# Fitting an antibody to a bacterial SCP orthologue domain

How does an antibody cover a surface that mixes charged side chains, exposed strand backbone and small nonpolar patches? Every polar group it buries loses contact with water, and the interface must repay that cost. Our target, an SCP orthologue domain-containing protein from Actinomycetes, poses this problem.

Target: MARRRISPEDGRAALAAAGPDAPRTTTATAVRYTLEELAERVPGNSVEVRVPPFGVTQCVPGPRHTRGTPPNVVETDAATWLELVTGRSTWAEATAAGKVSASGLRADLTEWLPLFPGS

Starting antibody Fv: VH: QVQLVQSGAEVKKPGASVKVSCKASGYTFTPYLINWMRQAPGQGLEWMGWILPAEEFTTYADKFQGRVTFTLDTSISTAYMELSRLRSDDTAVYYCARLPPEPFSRYFDYWGQGTLVTVSS VL: DVVMTQSPLSLPVTLGQPASISCRSSQSLVARNGNTYLHWYLQKPGQSPQLLIYLASKLASGVPDRFSGSGSGTDFTLKISRVEAEDVGVYYCMQALTSSYTFGQGTKLEIK

A model of the two together, with the target as the first chain:
């Protein structure tokens, strides 16, 4: 079960305040909150999602409970991650631009993004 | 200058636990993953897992799941690795190393000096 | 886990001569963004490992240009154009494509 450390109130406030000029702490809270939300909505251990330097999570159920196979890894920077979770960029657009490092058969988050459209 | 300074050598009996410290200095601690590796005498390197200090999120290599625990004291910029139920084949030099916060890098740029843990009956 | 296989395991070399070390992975190390997550480290006698080459072919800061890396997919090569005394040690390749990083067995380079 995904562990929550950020209240929805704090997380949504940070997400609303996030942007190119936001304080680093606001960006960090927004990234961590949205990663927690992804893991809660799509629990599992088949995909590792990294958003350095702020956070990492695991999500998505696997066909074999996710142990004993090479893990799928998704990596973005914070700006790209926040665009994806708010819908300001799509998975296809970010991937085509080289802004997402994805490896493994299940390393595709299209089905579950955005998490907070219009934010 | 970036430094990772580890605790001193340990001698343990089988079944005991060991806790190795890794104190960071010369950089902002929390955004860098701290990775743990080990190297048995005359053998190669083996990755054990990592911890993200900013979030205390951990990943453990399958081989060590259930026996290893990574912890932190961020007030003193220190990471810890604890390995339990020690066996003679856990005799190794244990290393901490940091992984830069830049996306898509995934390499270890600075390593601790290593901590020899000897497990003998 | 991704298996990394190095050859040779022992490499005696004459000073001033070239050296070549091979590393093979059990699966492609190329991510969809085109990055190849293969890194090389050198562990000199009595020292911790140090980064030499990252992303298959990029030299780490401070590494002499007599070192080079090449390869793609599953086959990788580290080359030293002219071996110097300070190049002695064990060379490791490492994959960082998956969340479980794995190293090759190491290649011990020594002067004959």
């Amino acid at each position: 079960m995904a562990r929550r450390r950020i209240s929805p109130e704090d997380g949504r406030a940070a997400l609303a305040a996030a942007g190119p000029d936001a304080p680093r702490t606001t960006t960090a809270t927004a990234v961590r909150y949205t990663l927690e939300e992804l893991a809660e909505r799509v629990p599992g251990n088949s995909v590792e999602v990294r958003v350095p330097p702020f956070g990492v999570t695991q999500c998505v159920p696997g066909p074999r409970h996710t142990r004993g196979t090479p893990p799928n890894v998704v990596e973005t920077d914070a700006a790209t991650w926040l665009e994806l979770v708010t819908g300001r960029s799509t998975w296809a657009e970010a991937t085509a631009a080289g802004k997402v490092s994805a490896s493994g058969l299940r390393a595709d988050l299209t089905e579950w993004l955005p998490l907070f459209p219009g934010s | 200058q970036v430094q990772l300074v580890q605790s001193g050598a340990e001698v343990k009996k089988p079944g005991a636990s060991v806790k190795v410290s890794c104190k960071a200095s010369g950089y902002t601690f929390t955004p860098y993953l701290i990775n743990w590796m080990r190297q048995a005498p005359g053998q190669g390197l083996e990755w054990m897992g990592w911890i993200l200090p900013a979030e205390e999120f951990t990943t453990y290599a399958d081989k060590f799941q259930g026996r290893v625990t990574f912890t932190l004291d961020t007030s003193i910029s220190t990471a810890y690795m604890e390995l339990s139920r020690l066996r003679s084949d856990d005799t190794a030099v244990y290393y901490c190393a940091r992984l830069p916060p830049e996306p898509f890098s995934r390499y270890f740029d600075y390593w601790g000096q290593g901590t020899l843990v000897t497990v003998s009956s | 886990d991704v298996v990394m296989t190095q050859s040779p395991l022992s490499l005696p070399v004459t000073l001033g001569q070239p050296a070549s070390i091979s590393c093979r992975s059990s699966q492609s190390l190329v991510a969809r963004n085109g990055n190849t997550y293969l890194h090389w480290y050198l562990q000199k006698p009595g020292q911790s490992p140090q980064l030499l080459i990252y992303l298959a072919s990029k030299l780490a800061s401070g590494v002499p240009d007599r070192f080079s890396g090449s390869g793609s997919g599953t086959d990788f090569t580290l080359k030293i154009s002219r071996v110097e005394a300070e190049d002695v040690g064990v060379y490791y390749c490492m994959q960082a494509l998956t969340s479980s990083y794995t190293f090759g067995q190491g290649t011990k380079l020594e002067i004959k």

All structures, and all gains and losses in binding, are computational estimates rather than measurements. Numbering runs sequentially along each chain. Antibody residues carry VH or VL, and all others belong to the target. Each round mutates the baseline, the best design so far, which changes only when a mutant improves on it.

## 1. VH E102R/F104I

In CDR-H3, VH Glu102 has no steady partner, while VH Phe104 lies against Glu75, Thr76 and Ser101 and hydrogen-bonds to Glu75 through its backbone. The E102R/F104I mutant should bind the target far less avidly than the baseline. No reliable pose emerges. Losing the ring may matter, but either mutation could be responsible.

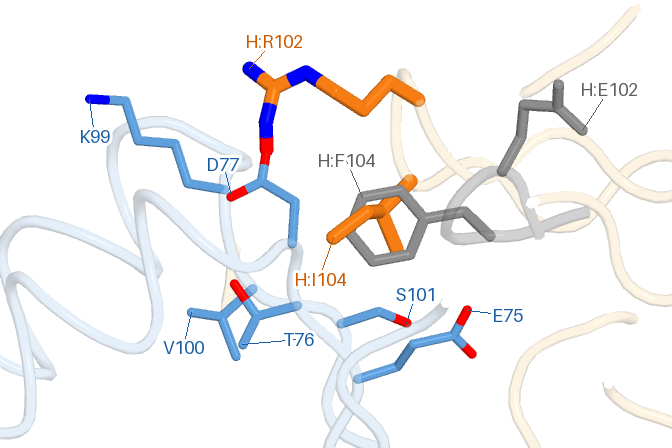
VH E102R/F104I near target Glu75, Thr76 and Ser101, with old side chains gray, new ones orange and target residues blue. In every panel, a dashed line is a polar contact in that particular model; the text counts only contacts that most of the models share.

## 2. VH L99E

VH Leu99, in CDR-H3, makes no lasting target contact. For L99E, the model expects binding to rise. The glutamate forms a salt bridge with Arg50, which probably explains the gain. This mutant becomes the baseline.

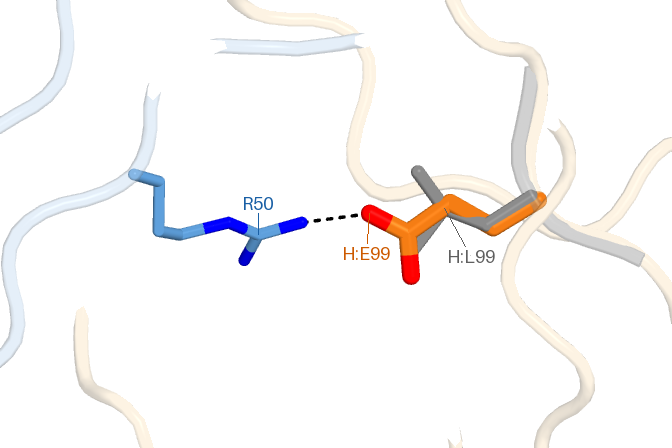
VH L99E beside target Arg50.

## 3. VH F104W/VL N33S

VH Phe104 covers Glu75, Thr76 and Ser101, and VL Asn33 in CDR-L1 meets Gly98, Val100 and Ser101. After F104W/N33S, the binder likely binds much more loosely. Its placement is uncertain, so we cannot separate possible crowding by tryptophan from lost asparagine contacts.

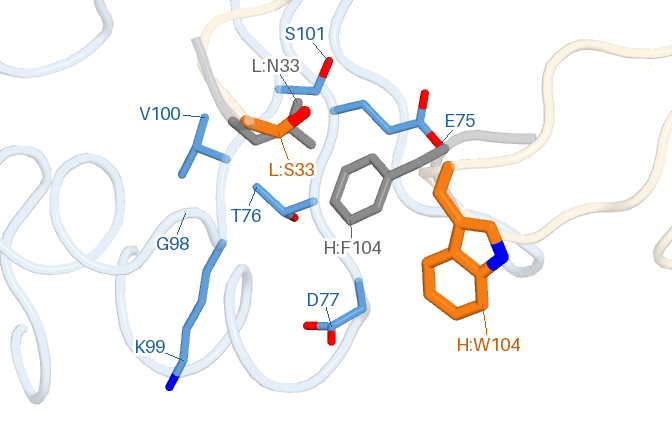
VH F104W/VL N33S laid onto the baseline pose, near target Glu75, Val100 and Ser101.

## 4. VH P31A/VL S99D

VH Pro31 in CDR-H1 rests on Pro53, and VL Ser99 in CDR-L3 grazes Glu48, Pro71 and Val73. The P31A/S99D mutant should bind far less avidly than the baseline. The model settles on no dependable complex. Repulsion between the aspartate and Glu48 is plausible, though neither mutation is tested alone.

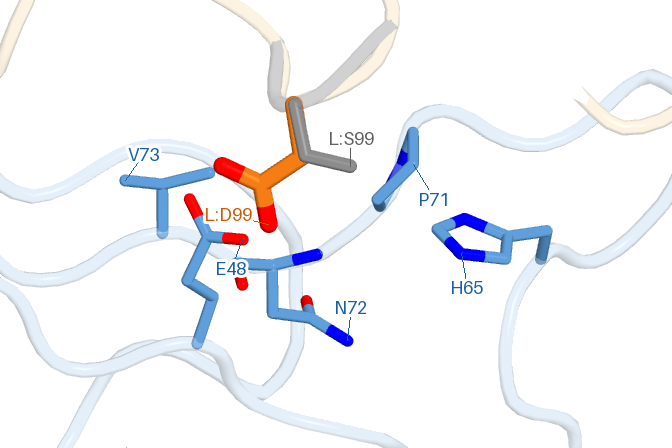
VL S99D laid onto the baseline pose, near target Glu48, Pro71 and Val73.

## 5. VH R106Y

VH Arg106 in CDR-H3 forms a salt bridge with Glu75, while lying near the similarly charged Arg50. For R106Y, the model expects binding to fall steeply. No trustworthy pose results. Losing the salt bridge presumably outweighs any relief from repulsion.

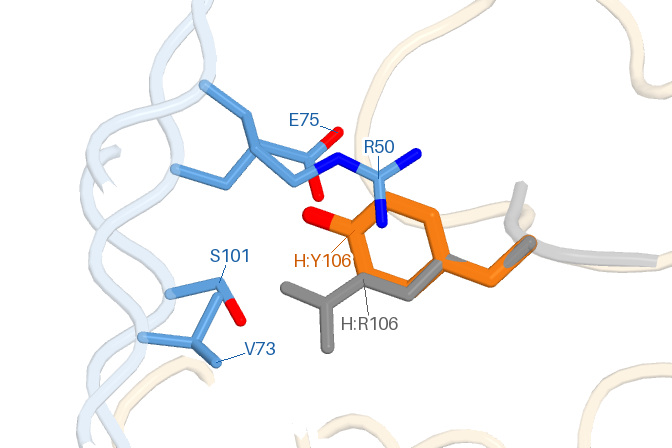
VH R106Y laid onto the baseline pose, near target Arg50 and Glu75.

## 6. VH P31D/VL R32Y

VH Pro31 contacts Pro53. VL Arg32 in CDR-L1 touches Thr95 and Ala102, pairing backbone to backbone with the latter. After P31D/R32Y, the binder likely binds tighter, according to the model. The aspartate forms a salt bridge with Arg24, while the tyrosine keeps the Ala102 contacts and hydrogen-bonds to the Gly104 backbone. Either may help, and both enter the baseline.

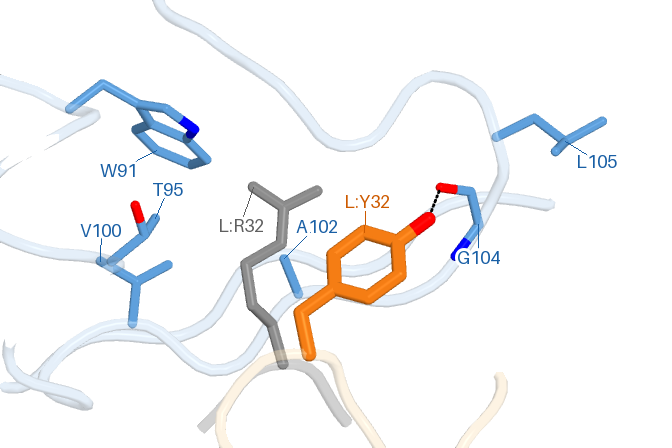
VL R32Y near target Thr95, Ala102 and Gly104.

## 7. VL S100E

VL Ser100 in CDR-L3 sits against Thr69. The S100E mutant should bind less avidly than the baseline. The glutamate finds no steady partner, and contacts shift elsewhere: VH Glu55 gains a salt bridge with Arg5 but loses its hydrogen bond to Val56. A long, charged side chain seems to fit here less well than serine.

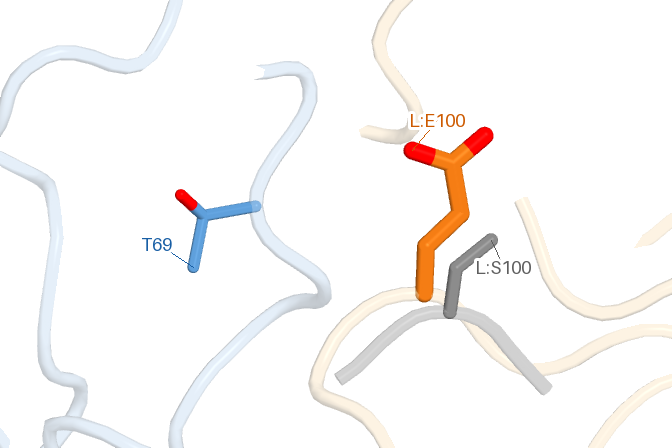
VL S100E beside target Thr69.

## 8. VH L52T/R106K

VH Leu52 in CDR-H2 lies over Gly55, and VH Arg106 pairs with Glu75. For L52T/R106K, the model expects binding to fall sharply. It cannot place the antibody with confidence. Lysine keeps the charge but lacks arginine's broad hydrogen-bonding group, although the lost leucine could equally be the cause.

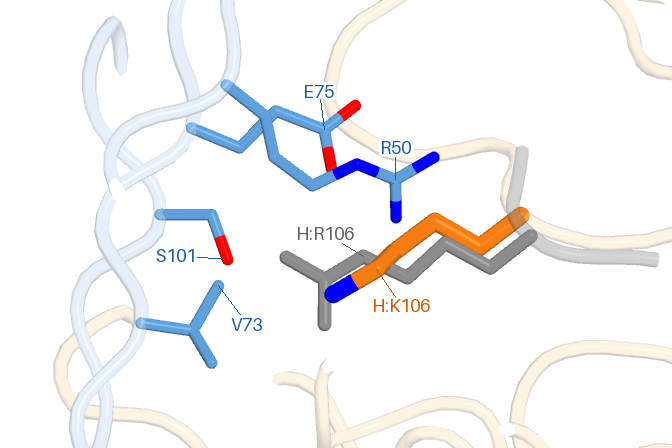
VH R106K near target Arg50 and Glu75.

## 9. VH R106F

VH Arg106 again starts out paired with Glu75, close to Arg50. After R106F, the binder is predicted to bind much more loosely. Its pose is unresolved. With tyrosine and phenylalanine faring alike, an aromatic ring appears unable to replace the charge pair.

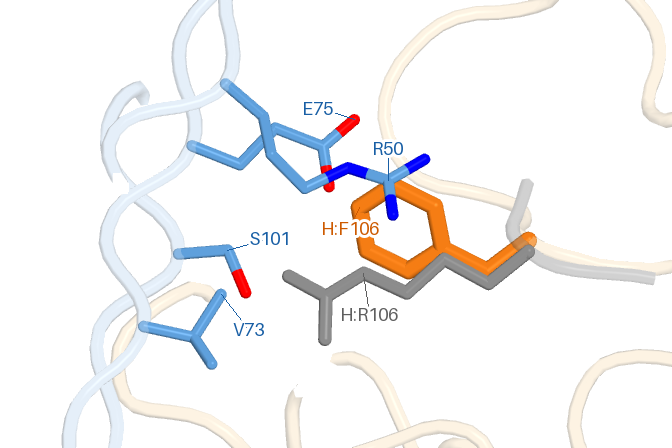
VH R106F laid onto the baseline pose, near target Arg50 and Glu75.

## 10. VH E99Q

VH Glu99 forms a salt bridge with Arg50. The E99Q mutant should bind less avidly than the baseline. Glutamine holds no steady contact, and packing against Pro52 and Thr57 is lost elsewhere. Because glutamine is nearly glutamate's shape, the comparison points to charge as the useful property.

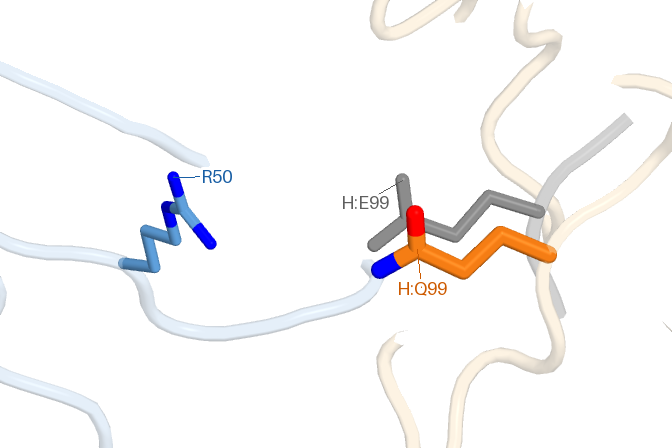
VH E99Q beside target Arg50.

## 11. VH E55K

VH Glu55 in CDR-H2 forms a salt bridge with target Arg32 and makes hydrogen bonds with Arg5 and the Val56 backbone. For E55K, the model expects binding to fall greatly. Lysine keeps none of these contacts, probably because the target's arginines repel it.

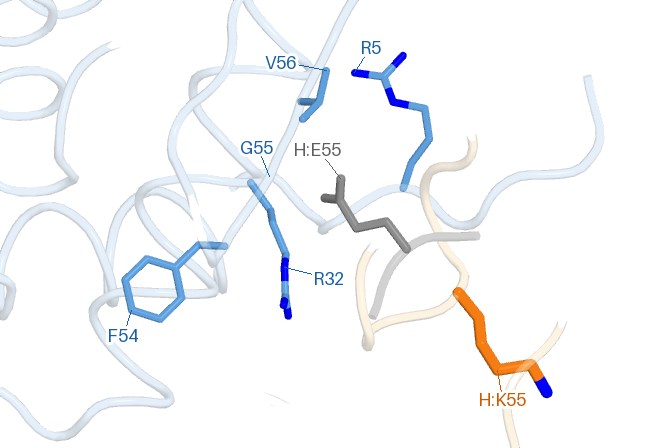
VH E55K near target Arg5, Arg32 and Val56.

## 12. VH P101F/VL Y32S

VH Pro101 in CDR-H3 touches Pro53, while VL Tyr32 engages Ala102 and Gly104. After P101F/Y32S, the binder is predicted to bind tighter. The phenylalanine spreads across Pro52, Pro53 and Gly55. The serine gives up Gly104 but retains Ala102 and adds hydrogen bonds to the Val100 and Ala102 backbones. Both broader packing and new polar bonds may contribute, and both mutations join the baseline.

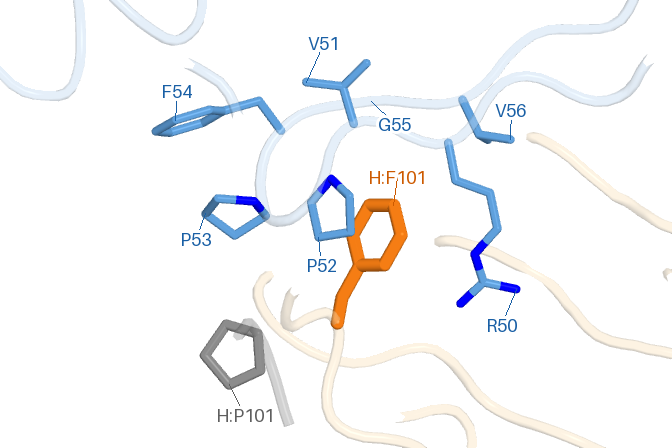
VH P101F near target Pro52, Pro53 and Gly55.

## 13. VH E56G/F57P

In CDR-H2, VH Glu56 has no stable contact, while VH Phe57 lies along Val56, Thr57 and Gln58. The E56G/F57P mutant should bind less avidly than the baseline. The glycine remains unengaged, and the proline reaches only Val56. Reduced strand coverage is a likely cost, though either mutation could also alter the loop's shape.

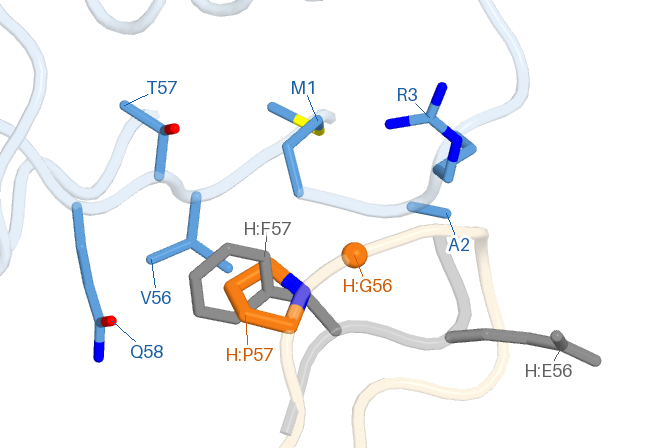
VH E56G/F57P near target Val56, Thr57 and Gln58.

## 14. VH E99W

VH Glu99 is still paired with Arg50. For E99W, the model expects binding to fall. Tryptophan only brushes the arginine. Aromatic rings can stack on arginine, but here bulk seems a poor substitute for negative charge.

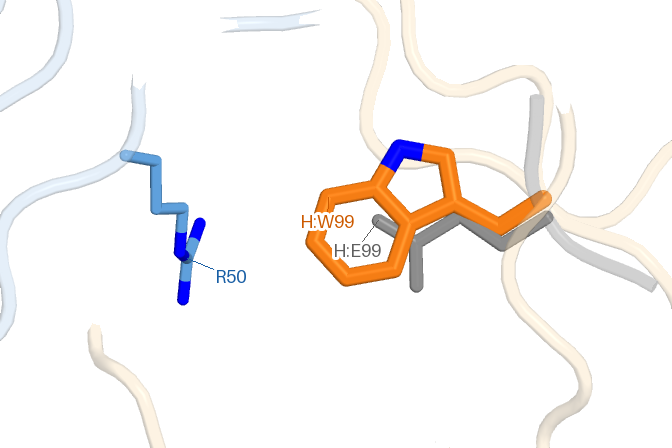
VH E99W beside target Arg50.

## 15. VH F101L

VH Phe101 covers Pro52, Pro53 and Gly55. After F101L, the binder is expected to bind far more loosely. Leucine keeps the prolines but misses Gly55. A flat ring probably matches this proline and glycine surface better than a branched chain does.

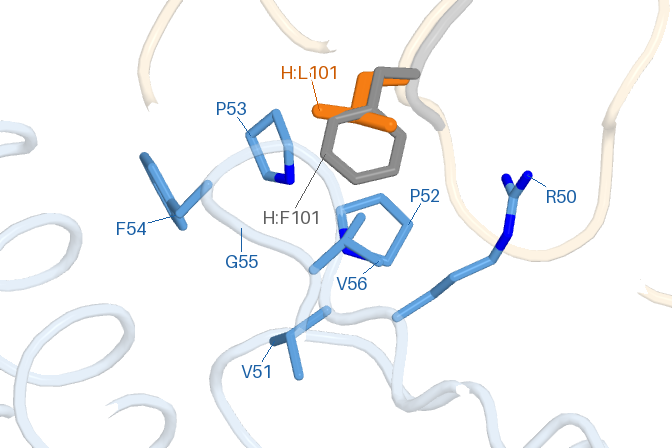
VH F101L near target Pro52, Pro53 and Gly55.

## 16. VL S99I

VL Ser99 lightly contacts Glu48, Pro71 and Val73. The S99I mutant should bind far less avidly than the baseline. Isoleucine settles against Pro71, VH Thr59 gains a hydrogen bond to Glu48, and VL Asn33 loses Val100. These contacts do not explain so large a drop.

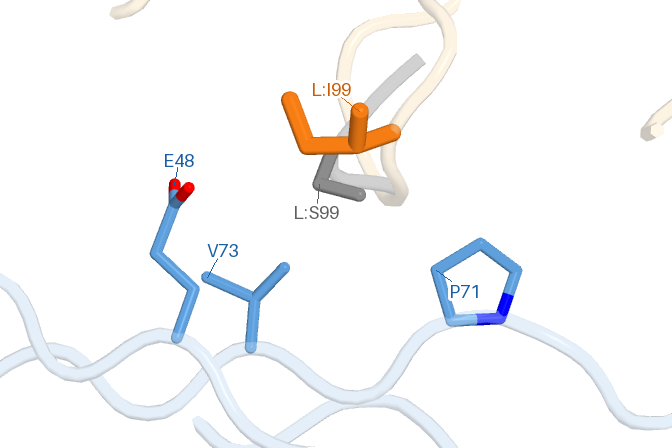
VL S99I near target Glu48, Pro71 and Val73.

## What this target wants from a binder

The best design comes from round 12 and is predicted to bind far better than the start. It carries VH P31D/L99E/P101F and VL R32S.

Final sequence: VH: QVQLVQSGAEVKKPGASVKVSCKASGYTFTDYLINWMRQAPGQGLEWMGWILPAEEFTTYADKFQGRVTFTLDTSISTAYMELSRLRSDDTAVYYCAREPFEPFSRYFDYWGQGTLVTVSS VL: DVVMTQSPLSLPVTLGQPASISCRSSQSLVASNGNTYLHWYLQKPGQSPQLLIYLASKLASGVPDRFSGSGSGTDFTLKISRVEAEDVGVYYCMQALTSSYTFGQGTKLEIK

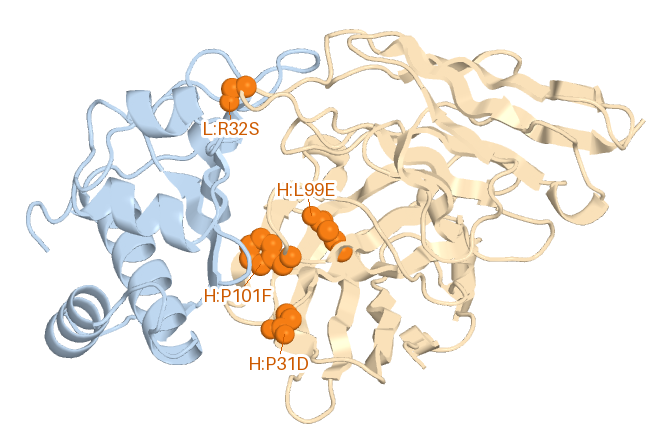
The final complex, with the target pale blue, the binder pale orange and side chains that differ from the start as orange spheres.

The predictions favor matched charges: glutamate at VH 99 for Arg50, glutamate at VH 55 for target Arg32, and arginine at VH 106 for Glu75. Aspartate at VH 31, facing Arg24, fits this pattern, although its effect is never isolated.

They also favor phenylalanine at VH 101, over Pro52, Pro53 and Gly55. Paired mutations give weaker support for keeping phenylalanine at VH 57 and VH 104, and for small polar side chains at VL 32 and VL 33, along Val100 to Ala102.

The predictions argue against removing or reversing the paired charges, replacing the VH 101 ring with leucine, or giving the serines at VL 99 and VL 100 larger side chains.